The target is the small ribosomal subunit protein bS16 from the bacterial candidate phyla, or possibly one domain of it. Its binding site spans helix, strand and loop residues and mixes hydrophobic side chains with charged ones. The binder is a nanobody. All complexes described here are modeled, and the binding outcomes drawn from them are predictions rather than measurements.

Target sequence: MVKIRLAKVGKKNRPAYRIVAINSQSKRNGRSLDILGHFDPFQKEAGRFAVDKERLNKWIENGAQLSKAVSDLLDGVYKFSPYHGSTKKT

Starting nanobody: QVQLQESGGGLVQPGSSLRLSCAASGFPFNKYAMAWVRQAPGKGPEWVSSINRNGNHKWYATSVKGRFSISRDNPSKTLYLQMNSLRPEDSAVYYCARDYLYGPSNSFEYRGQGTQVTVSS

The two are predicted to dock like this:
Amino acid sequence: MVKIRLAKVGKKNRPAYRIVAINSQSKRNGRSLDILGHFDPFQKEAGRFAVDKERLNKWIENGAQLSKAVSDLLDGVYKFSPYHGSTKKT
Amino acid sequence: QVQLQESGGGLVQPGSSLRLSCAASGFPFNKYAMAWVRQAPGKGPEWVSSINRNGNHKWYATSVKGRFSISRDNPSKTLYLQMNSLRPEDSAVYYCARDYLYGPSNSFEYRGQGTQVTVSS
């Protein structure tokens, strides 16, 4: 089963994400089948979120399952909480 | 009832601009992503552009990127498509549709008769 989800990239205090198609049943090291876009919560405007909608929809037509995080990003309702071991960060 | 009325099409020369409008009623417009889909004679529907519910994310087919601009005005329940640098291959009936942003390509919901855009060489 293929899943469309966020894959963490970047380092310790500045997480960023790729939007990937990945085989959830693979025993491999989680190598993605396709890279569809990115989400960088610390960027603004055009650098914050992008996804290739045509390729995304082709994966979904072929049975890929969309994670809630990616669905919320598409809808513009995703809430990002910085991770420093708490939700106190503004 | 969900109603979508497209307008603004016409016959133009290559390189011209047109602005399409879609008047929406019968549903909470600001809760739905919207799309433009076009269909040329003898071809299946082709997705053109999408915009999410608050307008902060916009998507374009490769064939129109850089030439077309989608926008919406939620208070007036109106969707727009600004089409610049029109080419003969842009000729089609243009439909506005509700877009769920994910799912099969047949997940677009359109209810209008569309508006004809014809670009003659």

Numbering is sequential along each chain. Initially, the binder's W59, L101 and Y102 surround target L74, while binder H57 rests against target F49. Salt bridges join binder R53 to target D75 and binder D99 to target K53. All edits are to the binder.

## Mutant 1

W59->F in CDR2 with G103->Y in CDR3 is disfavored by the calculation relative to the start. W59 covers target V51, K53 and L74, while G103 grazes target N57 and I60. A smaller ring may cover less, or tyrosine may crowd the helix, but the mutant cannot be placed reliably.

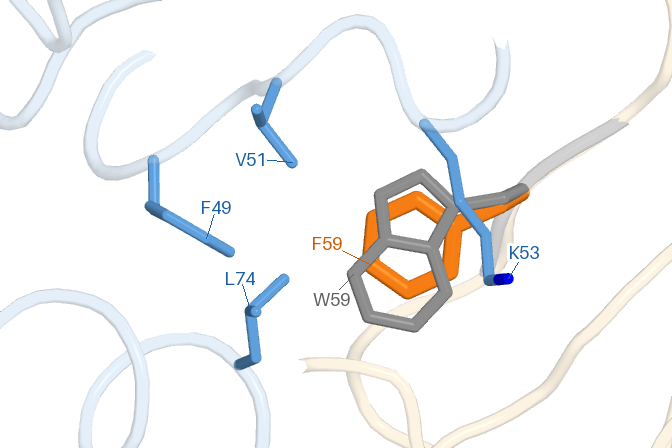
W59->F is overlaid on the earlier pose near target F49, V51, K53 and L74, with the old side chain gray, the new one orange and target residues blue. Here and below, any dashes link polar atoms that lie close in one sampled model; the text follows the consensus of the predictions, so the two can differ.

## Mutant 2

N52->S in CDR2 and S105->D in CDR3 are expected to give a weaker binder than the start. N52 lightly contacts target L74, D75 and G76, and S105 hydrogen-bonds to target E61. Aspartate could repel that glutamate, although the new geometry is uncertain and neither edit is isolated.

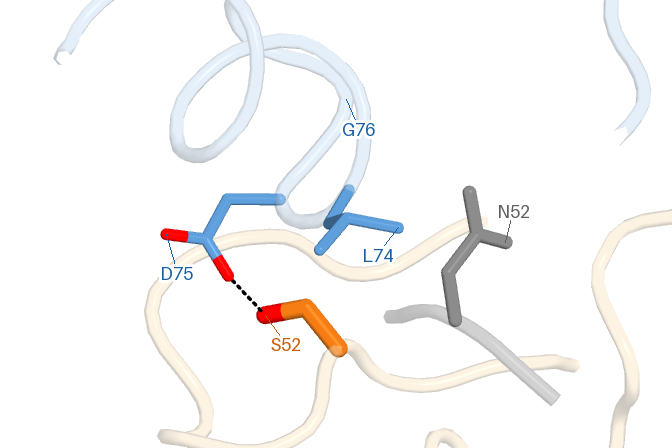
N52->S is shown beside target L74, D75 and G76.

## Mutant 3

H57->L in CDR2 with F108->Y in CDR3 is computed to be roughly neutral. Leucine keeps histidine's contact with target F49 and adds target L74. Y108 brushes target K53, where F108 had no stable partner, and binder N54 gains a hydrogen bond to the target G76 backbone. These additions bring no clear predicted benefit, so the starting design is retained.

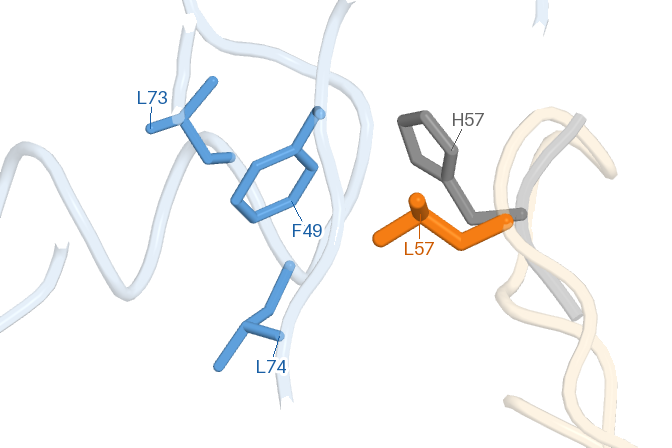
H57->L is shown with target F49, L73 and L74.

## Mutant 4

The calculation disfavors F29->E in CDR1 combined with R53->Y in CDR2. F29 has no lasting target contact, whereas R53 pairs with target D75. Losing that charge pair without compensation is a plausible cost, though no dependable pose confirms it.

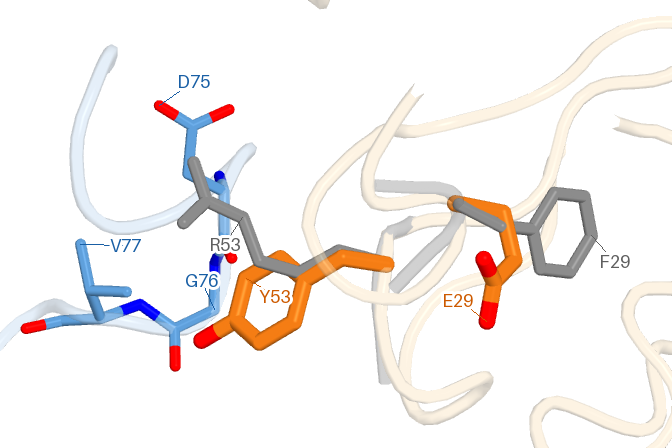
R53->Y and F29->E are overlaid on the earlier pose, with target D75, G76 and V77.

## Mutant 5

Together, R53->H, W59->V and the CDR3 edit P104->N are computed to be unfavorable. They replace the arginine paired with target D75, the large ring over target V51, K53 and L74, and a proline skimming target I60 and E61. Any of these losses could matter, and the new contacts are unresolved.

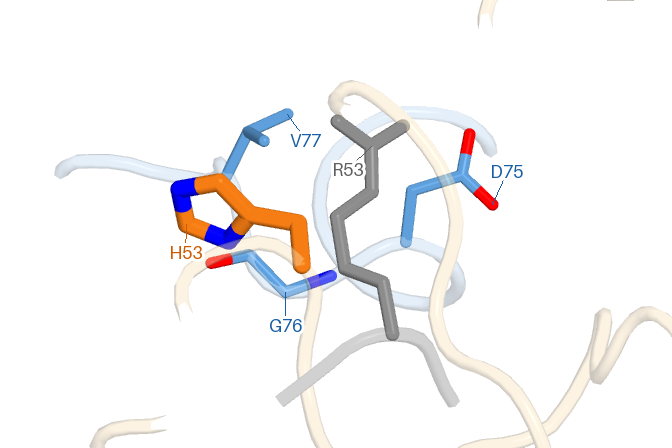
R53->H is shown near target D75, G76 and V77.

## Mutant 6

With R53->Y and P104->L, the nanobody is expected to be a weaker binder, leaving the start as the best design so far. Tyrosine cannot reproduce the salt bridge to target D75, and a larger hydrophobic residue near target I60 apparently does not compensate. The mutant's placement is uncertain.

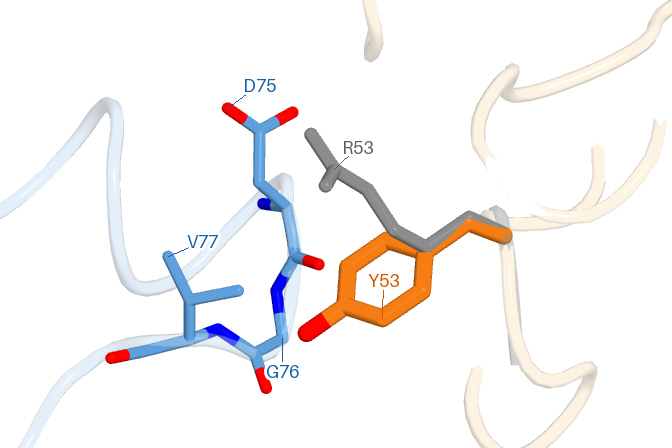
R53->Y is superimposed on the earlier pose beside target D75, G76 and V77.

## Mutant 7

N56->I in CDR2 is favored by the calculation and is carried forward. Neither asparagine nor isoleucine contacts the target consistently, so the contacts do not explain the gain. An effect on the shape of CDR2 is one possibility.

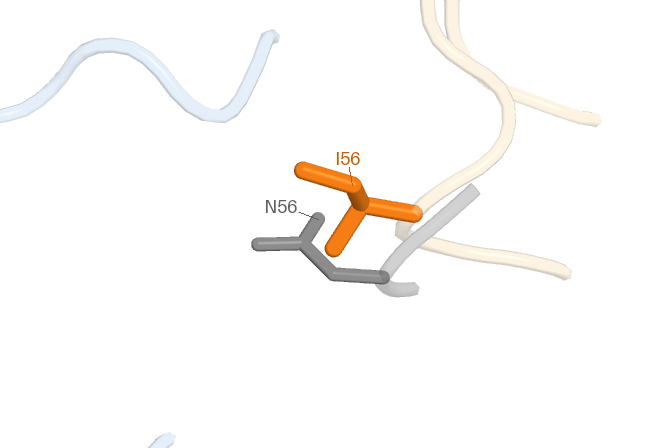
N56->I is shown with no target residue close enough to draw.

## Mutant 8

Adding R53->E and the CDR3 edit N106->D to mutant 7 is computed to be strongly unfavorable. R53 pairs with target D75, and N106 lies at the edge of target I60, E61 and G63. Both edits could put negative charge near a target carboxylate, suggesting repulsion, although no reliable pose emerges.

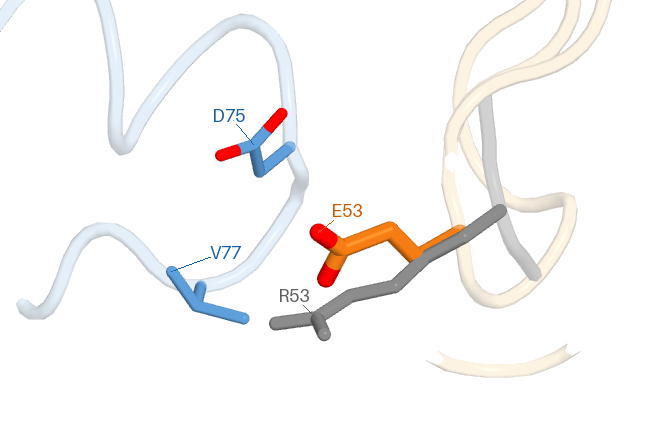
R53->E is shown with target D75 and V77.

## Mutant 9

Y100->R in CDR3 is expected to make a weaker binder than mutant 7. Neither side chain holds a steady target contact. Neighboring binder Y102 gains packing against target L66 and L74, which leaves the decline unexplained.

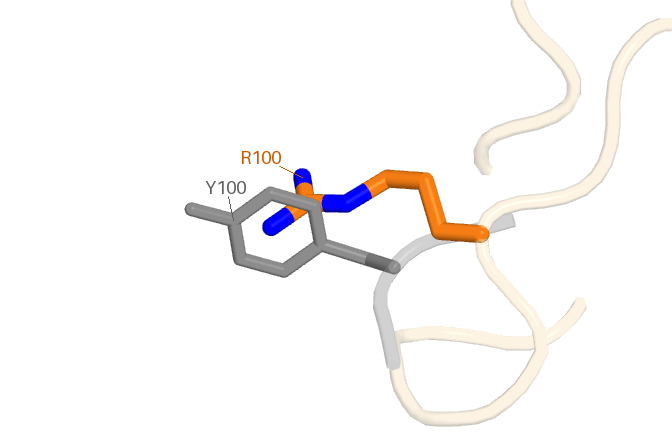
Y100->R is shown with no target residue within drawing range.

## Mutant 10

R53->Y alone is strongly disfavored by the calculation. The salt bridge to target D75 is no longer possible, and the mutant has no well-defined placement. This isolates the edit and suggests that, with the surrounding residues unchanged, the interface depends on that charge pair.

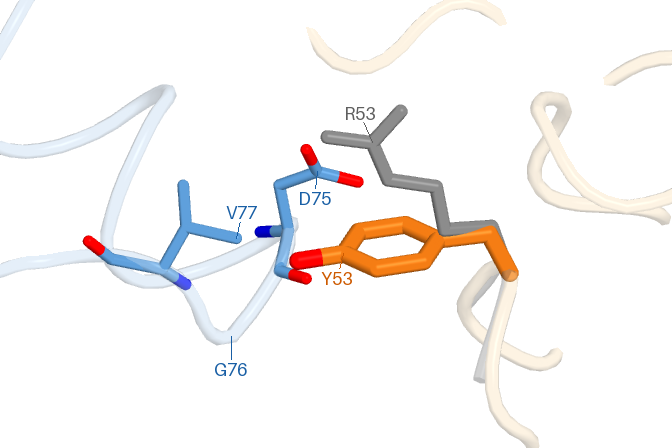
R53->Y is laid onto the earlier pose near target D75, G76 and V77.

## Mutant 11

P104->V is computed to be unfavorable. Neither residue steadily touches the target in this background, but binder N52 loses its hydrogen bond to the target L74 backbone. Replacing a rigid proline in CDR3 may therefore disturb the interface indirectly.

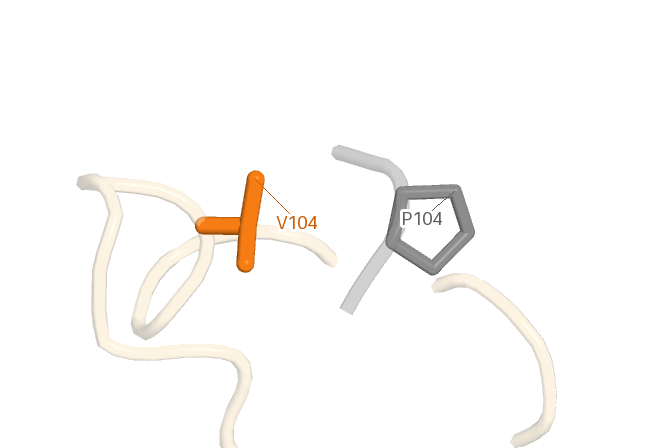
P104->V is shown with the old binder laid onto the new pose and no target residue nearby.

## Mutant 12

A much weaker binder is expected from N52->Y, H57->D and F108->R together. N52 bonds to the target L74 backbone and lies against target D75, H57 meets target F49, and F108 grazes target N57. Aspartate seems a poor partner for a phenyl ring, but the pose is unresolved and the three effects cannot be separated.

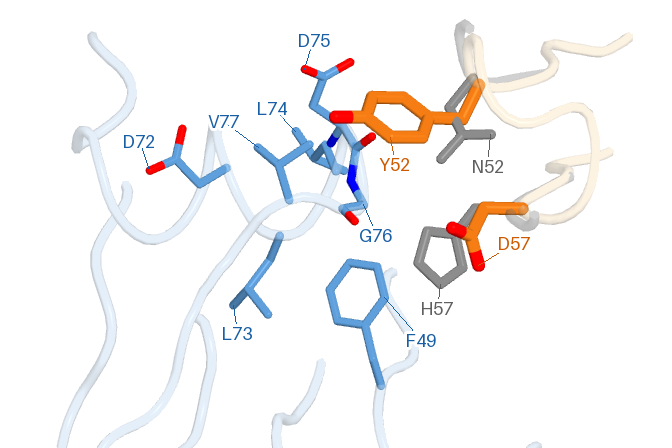
H57->D and N52->Y are overlaid on the earlier pose, with target F49 and D72 through V77.

## Mutant 13

The calculation strongly disfavors the CDR2 pair N54->T and W59->V. N54 only brushes target D75 and G76, whereas W59 spans target V51, K53 and L74. Valine is probably too small to cover that surface, although the new contacts are uncertain and threonine may contribute.

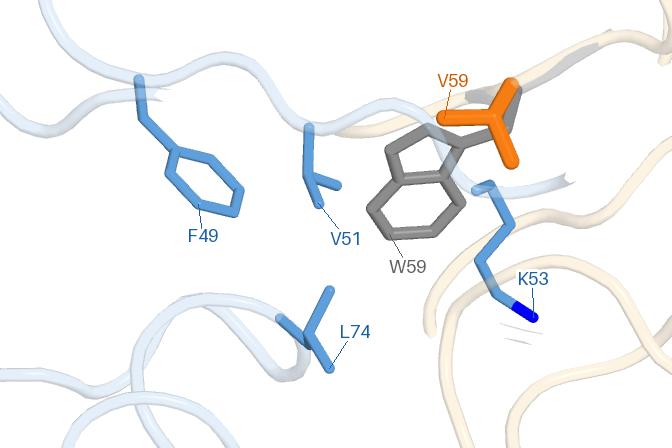
W59->V is superimposed on the earlier pose beside target F49, V51, K53 and L74.

## Mutant 14

H57->F is computed to be strongly unfavorable. Histidine rests on target F49, while the phenylalanine mutant finds no dependable pose. Since leucine is tolerated in mutant 3, ring size or shape seems a likelier problem than hydrophobicity.

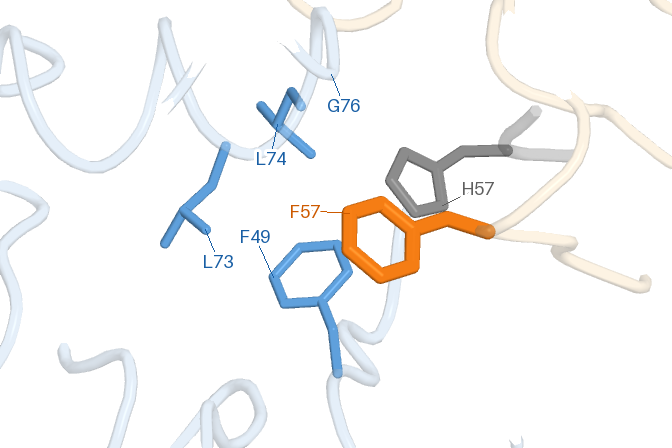
H57->F is shown with target F49, L73, L74 and G76.

## Mutant 15

Combining R53->Y, N106->D and F108->K is expected to yield a far weaker binder. The original residues supply the salt bridge to target D75 and light contacts around target N57, I60 and E61. Their replacements cannot be placed confidently, but mutant 10 suggests that R53->Y could suffice for the loss.

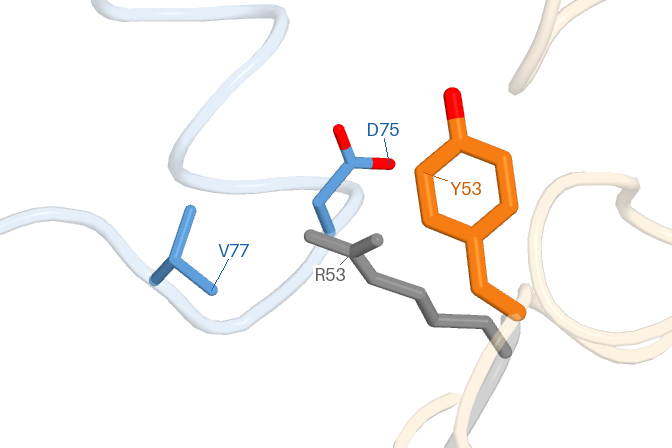
R53->Y is shown beside target D75 and V77.

## Mutant 16

N52->F is disfavored by the calculation, and mutant 7 remains the best design so far. Phenylalanine lies against target L74 and D75, but its ring cannot replace asparagine's hydrogen bond to the target backbone. The pose shifts and binder W59 gains a hydrogen bond to the target V51 backbone, apparently without making up the difference.

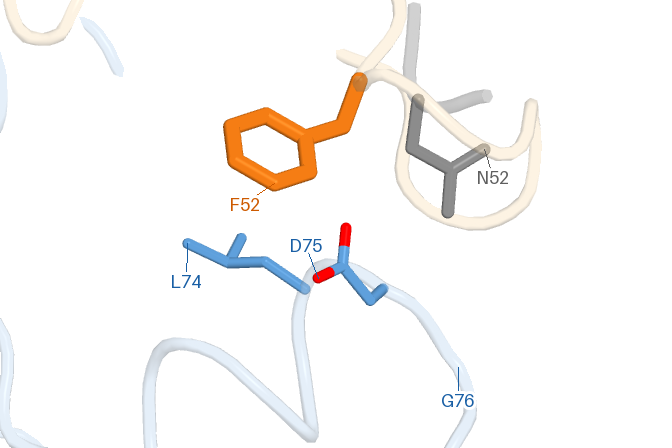
N52->F is shown near target L74, D75 and G76.

## Mutant 17

Y32->I in CDR1 with Y100->R is expected to give a stronger binder, and both edits are kept. Neither position has a stable target contact before or after, so the mechanism is unclear. Because Y100->R alone is disfavored on the same background, Y32->I makes the difference, either independently or in cooperation with the arginine.

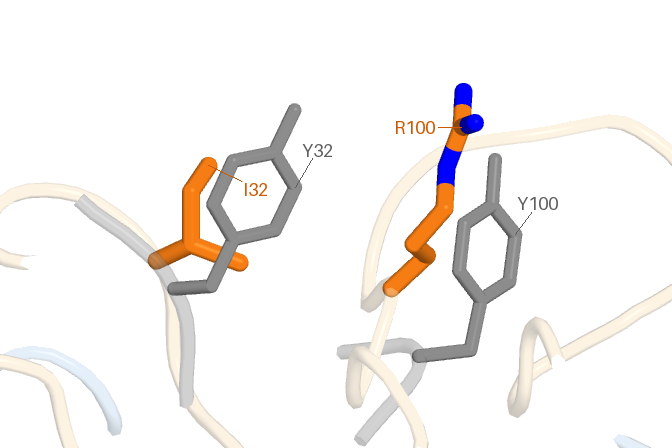
Y100->R and Y32->I are shown with no target residue close enough to draw.

## Mutant 18

Relative to mutant 17, S105->D is computed to be strongly unfavorable. Serine has no persistent contact here, and the mutant's pose is uncertain. Its earlier hydrogen bond to target E61 suggests that aspartate would sit near a like charge, consistent with mutant 2.

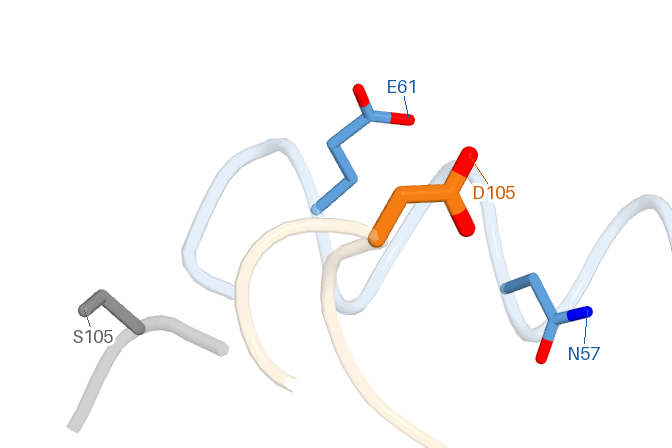
S105->D is overlaid on the earlier pose with target N57 and E61.

## Mutant 19

F29->D, N52->Q and R53->Y together are favored over mutant 17 by the calculation and are retained. Position 29 still has no steady target contact. The longer Q52 hydrogen-bonds to the backbone of target L73 instead of L74 and lies against target D75 and G76. Y53 exchanges arginine's salt bridge to target D75 and contact with target V77 for a backbone-to-backbone hydrogen bond with that aspartate.

The pose shifts. The binder A33 backbone now bonds to target D75, and binder W59 reaches target F49 and bonds to the target V51 backbone. Binder L101 and F108 lose their contacts with target L74 and N57, respectively. This rearrangement may make the salt bridge dispensable, but no single edit can be credited.

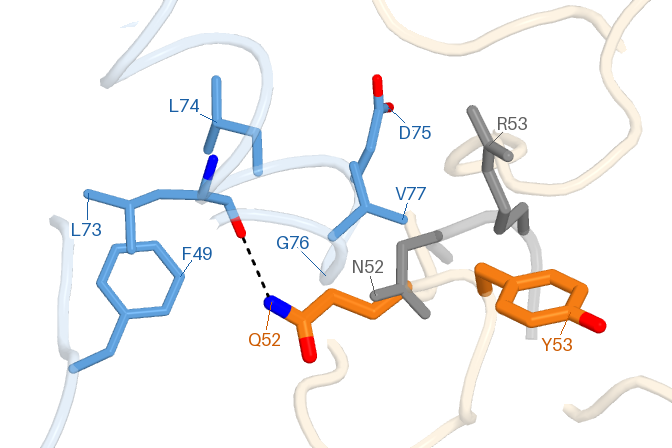
N52->Q and R53->Y are shown with target F49 and L73 through V77.

## The resulting design

Mutant 19 is the best overall and is expected to be a much stronger binder than the start. It carries F29->D, Y32->I, N52->Q, R53->Y, N56->I and Y100->R, and its interface is modeled with confidence.

Final sequence: QVQLQESGGGLVQPGSSLRLSCAASGFPDNKIAMAWVRQAPGKGPEWVSSIQYNGIHKWYATSVKGRFSISRDNPSKTLYLQMNSLRPEDSAVYYCARDRLYGPSNSFEYRGQGTQVTVSS

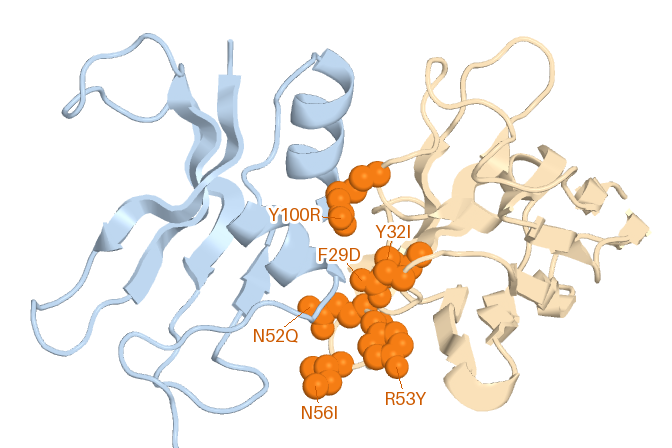
The final complex is shown with the target pale blue, the binder pale orange and side chains that differ from the start as orange spheres.

## What the predictions favor

The predictions favor a large aromatic residue at binder position 59, where tryptophan covers target F49, V51, K53 and L74. Beside it, binder position 57 suits histidine, or perhaps leucine. The framework also contributes, with W47 against target K53, E54 and N57, and T62 hydrogen-bonded to target E54.

Around this patch, the favored design supplies complementary charges and hydrogen bonds. Binder D99 pairs with target K53, and binder Y102 bonds to target N57. Binder R100, without steady contacts when introduced, now pairs with target D75, bonds to target S71 and lies against target I60 and L74. An amide at binder position 52 suits the exposed target backbone. Target D75 has an arginine partner in both the starting and final designs, which may explain why Y53 is accepted only in the final combination.

The predictions argue against phenylalanine at binder positions 52 and 57, valine at 104, aspartate at 105, and removing R53 without compensation. Smaller residues at binder position 59 and aspartate at 106 also appear unfavorable, although that evidence comes only from combined edits.